The target was an anti-sigma factor antagonist from Pseudonocardiaceae.

Target sequence: MRPGRVGTRGGVKPVEVVWADGYTVHVAVAGELNLATGDVVLRKLSSLVDRGYVHLVIDASKVSFCDSSGLGALLRARARASAVAGDLTIRSASPQLRRVLEIAGIQKLLLS

Starting nanobody, numbered sequentially: EVQLVESGGGLVQAGGSLRLSCVASGINISGHFMAWYRQPPGNERDWVATIFEDMTFYADSVKGRFTVSRDNAKNTLYLQMNSLEPEDTATYYCWDLNNQIWGQGTLVTVSS

Folding the sequences together gives this model.
Amino acid sequence: MRPGRVGTRGGVKPVEVVWADGYTVHVAVAGELNLATGDVVLRKLSSLVDRGYVHLVIDASKVSFCDSSGLGALLRARARASAVAGDLTIRSASPQLRRVLEIAGIQKLLLS
Amino acid sequence: EVQLVESGGGLVQAGGSLRLSCVASGINISGHFMAWYRQPPGNERDWVATIFEDMTFYADSVKGRFTVSRDNAKNTLYLQMNSLEPEDTATYYCWDLNNQIWGQGTLVTVSS
């Protein structure tokens, strides 16, 4: 816990590594998944892939909102993992995220 | 005014092909999540295909037979439908996820 983060930066991160084992990393994504936060999520997941975690397992049960930009970030991260023979799956999805996935027709692609 | 207008539907014999078009006006669909849905007579709308950037996704029932594509210069989404089966009979709709708008649909009838 660092005291310097109280002021202007907020205490909640949209992406948190929960644990890793071998080539697999489990990541929690929370809050809004939109244009601004989507870039952050994509960069973080891409960095994990670059470090050798080719299987990304996402807990998105606390995603409160997802628009097309947020969905695009998840698909681009999946594409990055797929380029190195990995994958991205969503182990748990909030109702809001599940509905967007279903509307886009990609729930079977992403949900485990 | 933002509109999506489908065309290209008609009557075709089983084994035949059709190409559907969805012309967008009032918006630029380049880079959008675009999808095709279909509604068989007396049934709910079913997802058919999605395109986002260069990524394409298909329902299992149409994989290998249908191809979704986009021509950004013409602001047009396409669905190439090959090896048509009577079960493909439906009204086909274009959907723009980014703007959350539907087209009015084009009827495809596949006779045995």

All structures and effects described here were predicted, and none was measured.

## Variant 1: F52I+N98R

In the starting nanobody, the initial reference, F52 of CDR2 lay against target G72 and R76, and N98 of CDR3 hydrogen-bonded to target S68. The F52I+N98R variant's predicted affinity sank far below the reference. No reliable complex emerged, and neither mutation could be blamed individually.

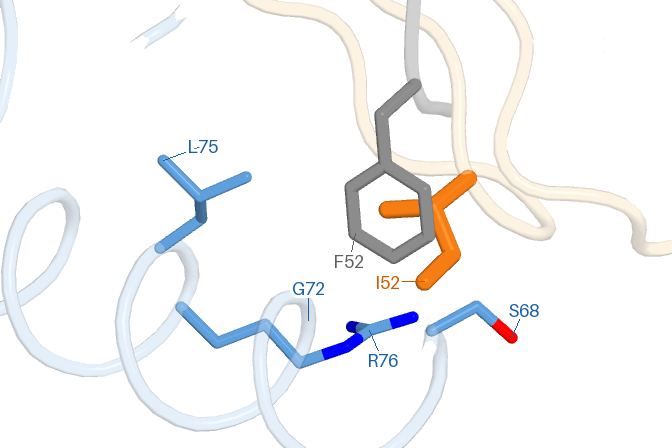
F52I near target G72 and R76, with the old side chain gray, the new one orange and target residues blue. Only one of the repeated predictions is pictured each time, with dashes for its possible hydrogen bonds; the text goes by what most predictions agree on, which may be fewer bonds.

## Variant 2: T50S+F57L

In CDR2, T50 hydrogen-bonded to the backbone of target A104, while F57 covered target L75, I106 and L109. T50S+F57L amounted to a large loss for predicted binding. Its placement was uncertain. Both mutations trimmed side chains, perhaps leaving the interface underfilled.

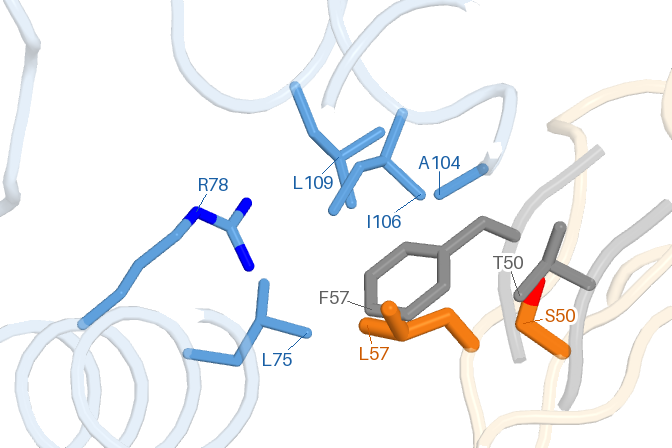
T50S and F57L near target L75, A104, I106 and L109.

## Variant 3: L97H

L97 of CDR3 rested against target S68. L97H raised the prospect of a large affinity loss. No dependable binding mode was found, suggesting that a polar ring poorly replaced leucine's flexible hydrocarbon.

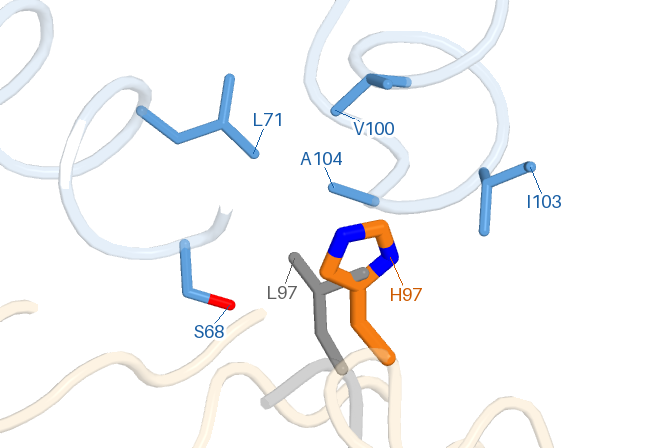
L97H near target S68, L71, I103 and A104.

## Variant 4: F52W

Binder F52 contacted G72 and R76 on a target helix. With F52W, binding was likely to be comparable to the reference, which was retained. Tryptophan kept both contacts and added target L75. Glycine's lack of a side chain probably left room for either flat ring.

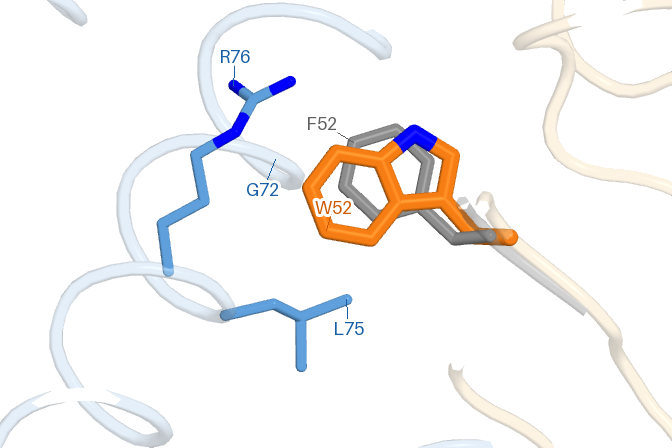
F52W beside target G72, L75 and R76.

## Variant 5: F52Q

This mutation replaced the same binder ring, over target G72 and R76, with an amide. The F52Q nanobody was predicted to bind far more loosely. It had no reliable placement. Together with the tolerance of tryptophan, this suggested a need for a broad aromatic face.

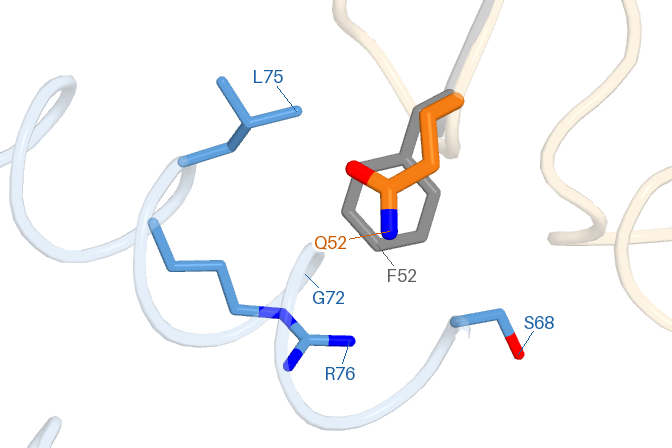
F52Q superimposed on the reference pose, near target G72, L75 and R76.

## Variant 6: F57L+W95A

Binder F57 covered target L75, I106 and L109, and W95 of CDR3 leaned on target I103. Variant F57L+W95A showed a large drop in computed affinity. The complex was poorly defined. Removing two aromatic rings probably sacrificed hydrophobic burial, although their separate costs were unknown.

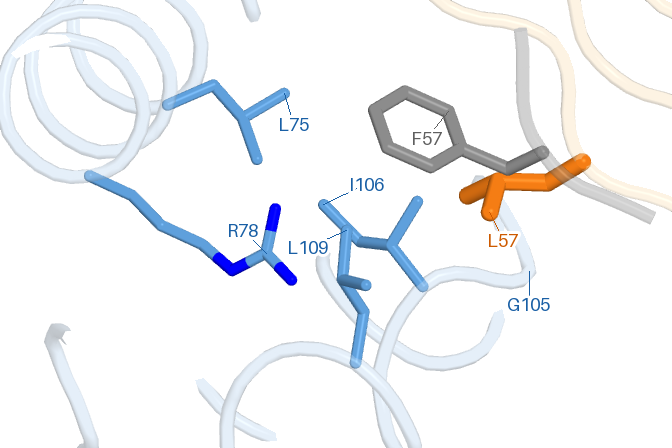
F57L near target L75, I106 and L109.

## Variant 7: F33V+L97Q

F33 of CDR1 spanned target S68, L71, G72 and L75, and binder L97 also met S68. The F33V+L97Q variant's affinity probably fell far below the reference. No trustworthy arrangement emerged. Valine's shorter reach, glutamine's polarity or both may have weakened the packing.

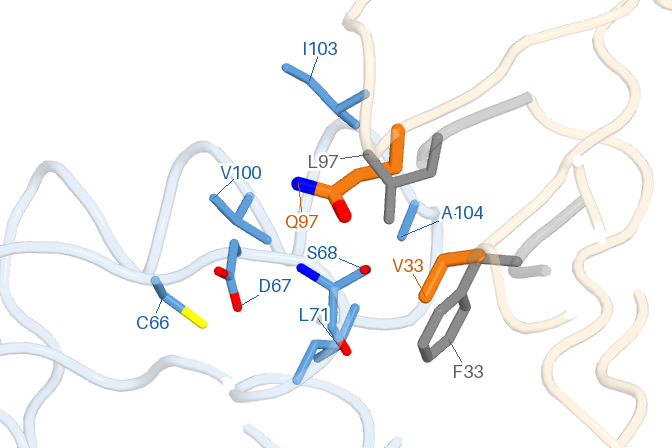
F33V and L97Q near target S68, L71, I103 and A104.

## Variant 8: L97T

Here binder L97, adjoining target S68, was changed alone to threonine. L97T represented a large loss for modelled binding. Threonine contacted target I103 and A104 instead, and the salt bridge between framework D60 and target K108 disappeared. Every replacement at position 97 had been more polar, so leucine's hydrophobic bulk probably mattered.

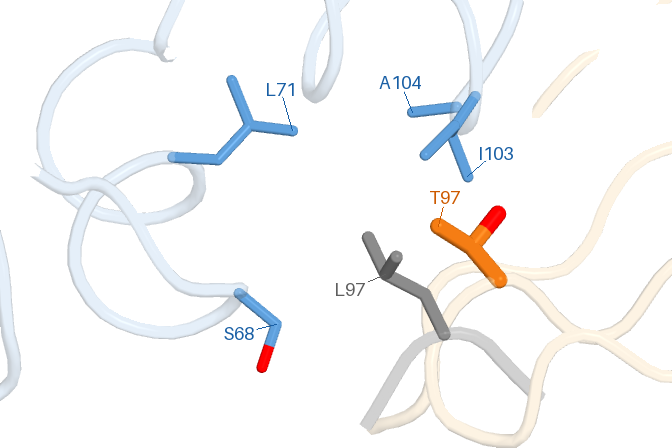
L97T near target S68, L71, I103 and A104.

## Variant 9: F33M+Q100R

Binder F33 lay across target S68, L71, G72 and L75, whereas Q100 of CDR3 had no persistent partner. F33M+Q100R signalled a predicted affinity gain and became the reference. M33 touched target L71 and L75, R100 remained unengaged, and binder L97 gained target A104. Flexible methionine may have let its neighbors settle better, but neither mutation was tested alone.

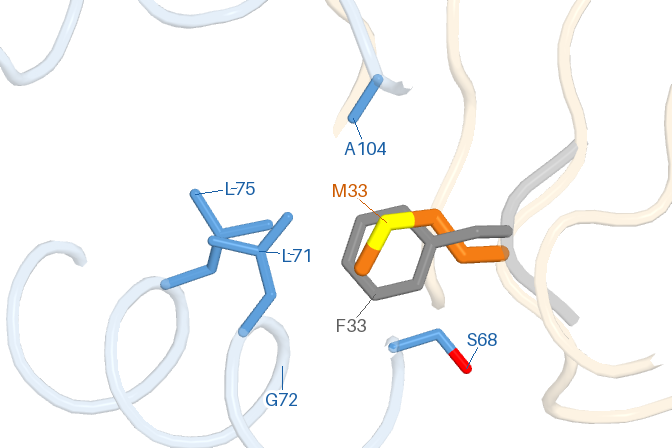
F33M near target S68, L71, G72, L75 and A104.

## Variant 10: N98H

Binder N98 had originally formed a hydrogen bond with target S68. With N98H added, binding was expected to be better, and this variant became the reference. Histidine only grazed target S68 and S69. The hydrogen bond thus appeared dispensable, although such light contact did not explain the gain.

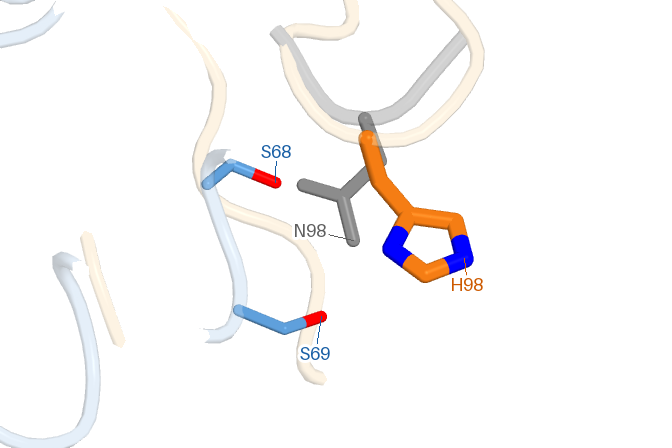
N98H beside target S68 and S69.

## Variant 11: E53R+F57K

E53 of CDR2 lay against target R76 and formed a salt bridge with it, while binder F57 covered target L75, I106 and L109. The E53R+F57K nanobody was modelled as binding far more weakly. It found no convincing orientation. Arginine could have repelled target R76, and lysine's charge was presumably ill suited to the hydrophobic patch.

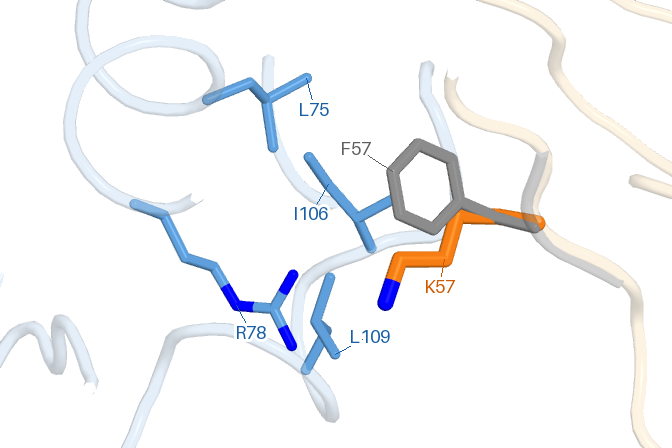
F57K superimposed on the reference pose, near target L75, I106 and L109.

## Variant 12: H32Y

H32 of CDR1 made no lasting contact with the target. Variant H32Y showed a loss in computed affinity. Tyrosine likewise found no steady partner, so the contacts offered no explanation.

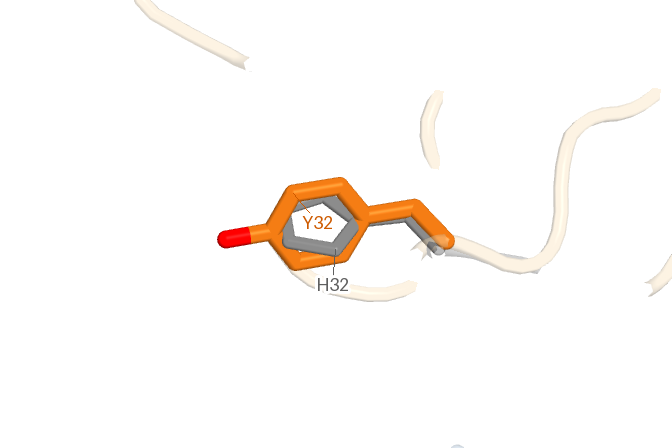
H32Y, with no target residue close enough to be drawn.

## Variant 13: H98S

Binder H98 brushed target S68 and S69. The H98S variant's affinity probably dropped below the reference. Serine restored a hydrogen bond to target S68, yet, like asparagine, fared worse than histidine. An exposed hydrogen bond competes with water and may have contributed little here.

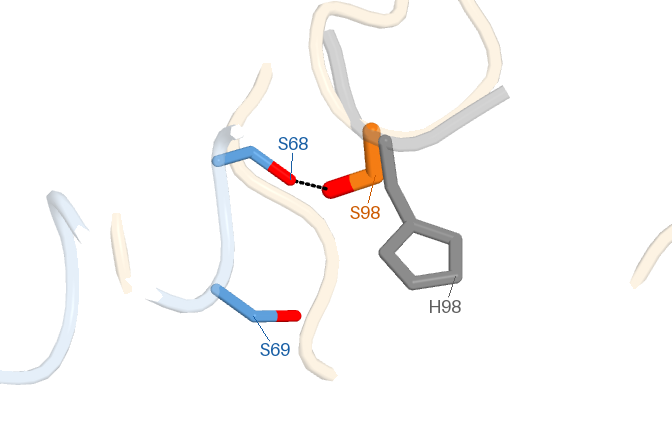
H98S beside target S68 and S69.

## Variant 14: M55W

M55 of CDR2 rested on target L75. M55W proved a large loss for predicted binding. Tryptophan reached target R76 and A79 as well as L75, so broader contact did not ensure a better fit. Its rigid ring may have been harder to accommodate than methionine.

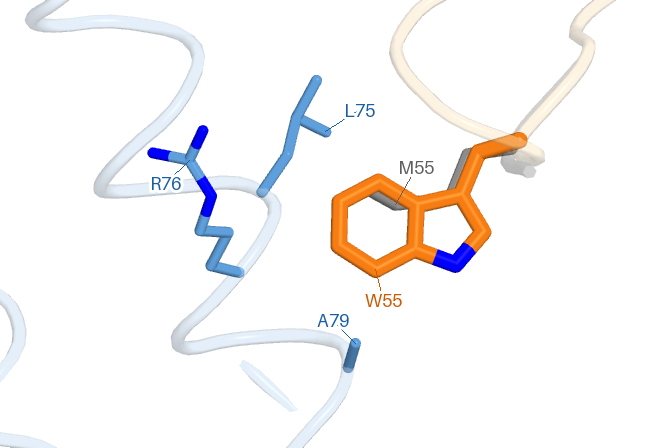
M55W beside target L75, R76 and A79.

## Variant 15: F52I+H98N

In the reference, binder F52 covered target G72, L75 and R76, and H98 skimmed target S68 and S69. F52I+H98N pointed to a large predicted affinity loss. I52 shifted to target S68 and L71, while N98 only grazed S68. Binder M33 gained target A104, and binder D54 and M55 engaged target R76, D54 through a salt bridge. Losing the aromatic ring may have displaced the nanobody, although undoing the favorable N98H probably also contributed.

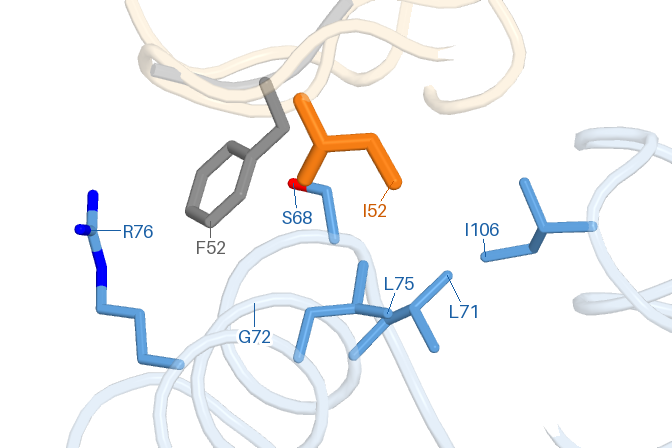
F52I near target S68, L71, G72, L75 and R76.

## Variant 16: W95Y

Binder W95 lay against target I103. With W95Y, binding was predicted to be better, and the variant became the reference. Tyrosine retained the same contact. Its smaller ring may have fitted more comfortably, but the contacts alone did not account for the gain.

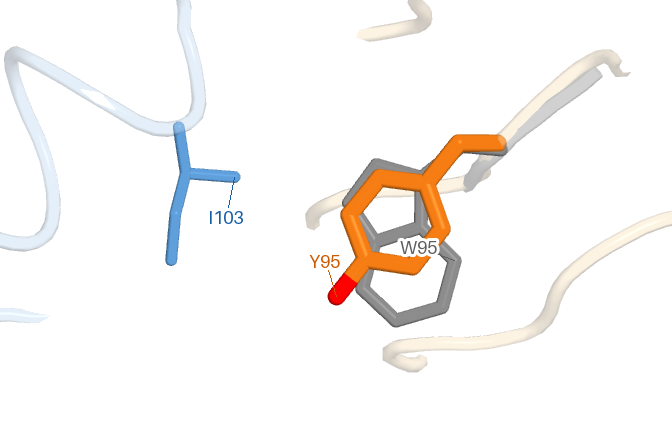
W95Y beside target I103.

## What the predictions favored

The best design carried F33M+W95Y+N98H+Q100R. Its interface was modelled with confidence, and its predicted binding far exceeded that of the starting nanobody.

Final sequence: EVQLVESGGGLVQAGGSLRLSCVASGINISGHMMAWYRQPPGNERDWVATIFEDMTFYADSVKGRFTVSRDNAKNTLYLQMNSLEPEDTATYYCYDLHNRIWGQGTLVTVSS

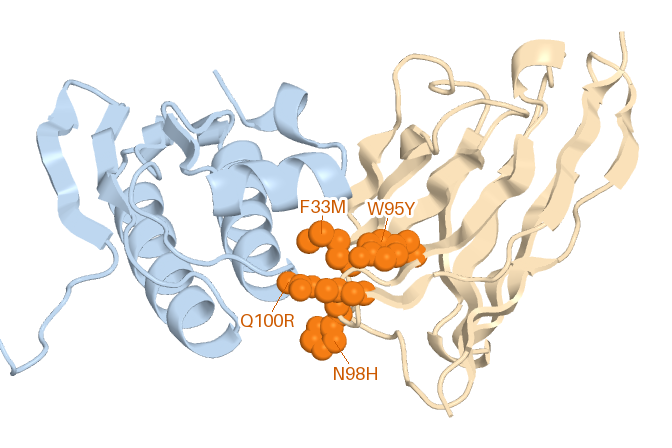
The final complex, with the target pale blue, the binder pale orange and side chains that differ from the start shown as orange spheres.

The predictions favored hydrophobic coverage of the target's helices. Binder position 52 needed an aromatic ring over target G72, L75 and R76, and position 55 preferred methionine to tryptophan beside target L75. Binder F57 covered target L75, I106 and L109; every variant replacing it fared badly, though each carried a second mutation. Tyrosine suited position 95 against target I103, and leucine suited position 97, finally against target I103 and A104. Binder M33, introduced together with R100, ended against target S68 and L71, and histidine was preferred at position 98.

Polar contacts completed the interface, although none was tested alone. Binder E53 and D60 paired with target R76 and K108. Binder Y37 hydrogen-bonded to the backbone of target I103, and binder W47 and T50 to that of target A104, with W47 also lying against target A104 and G105.

The predictions argued against nonaromatic residues at binder position 52, polar ones at 97, tyrosine at 32, tryptophan at 55, and positive charges placed together at 53 and 57. Extra contacts or hydrogen bonds were not, by themselves, signs of a better design.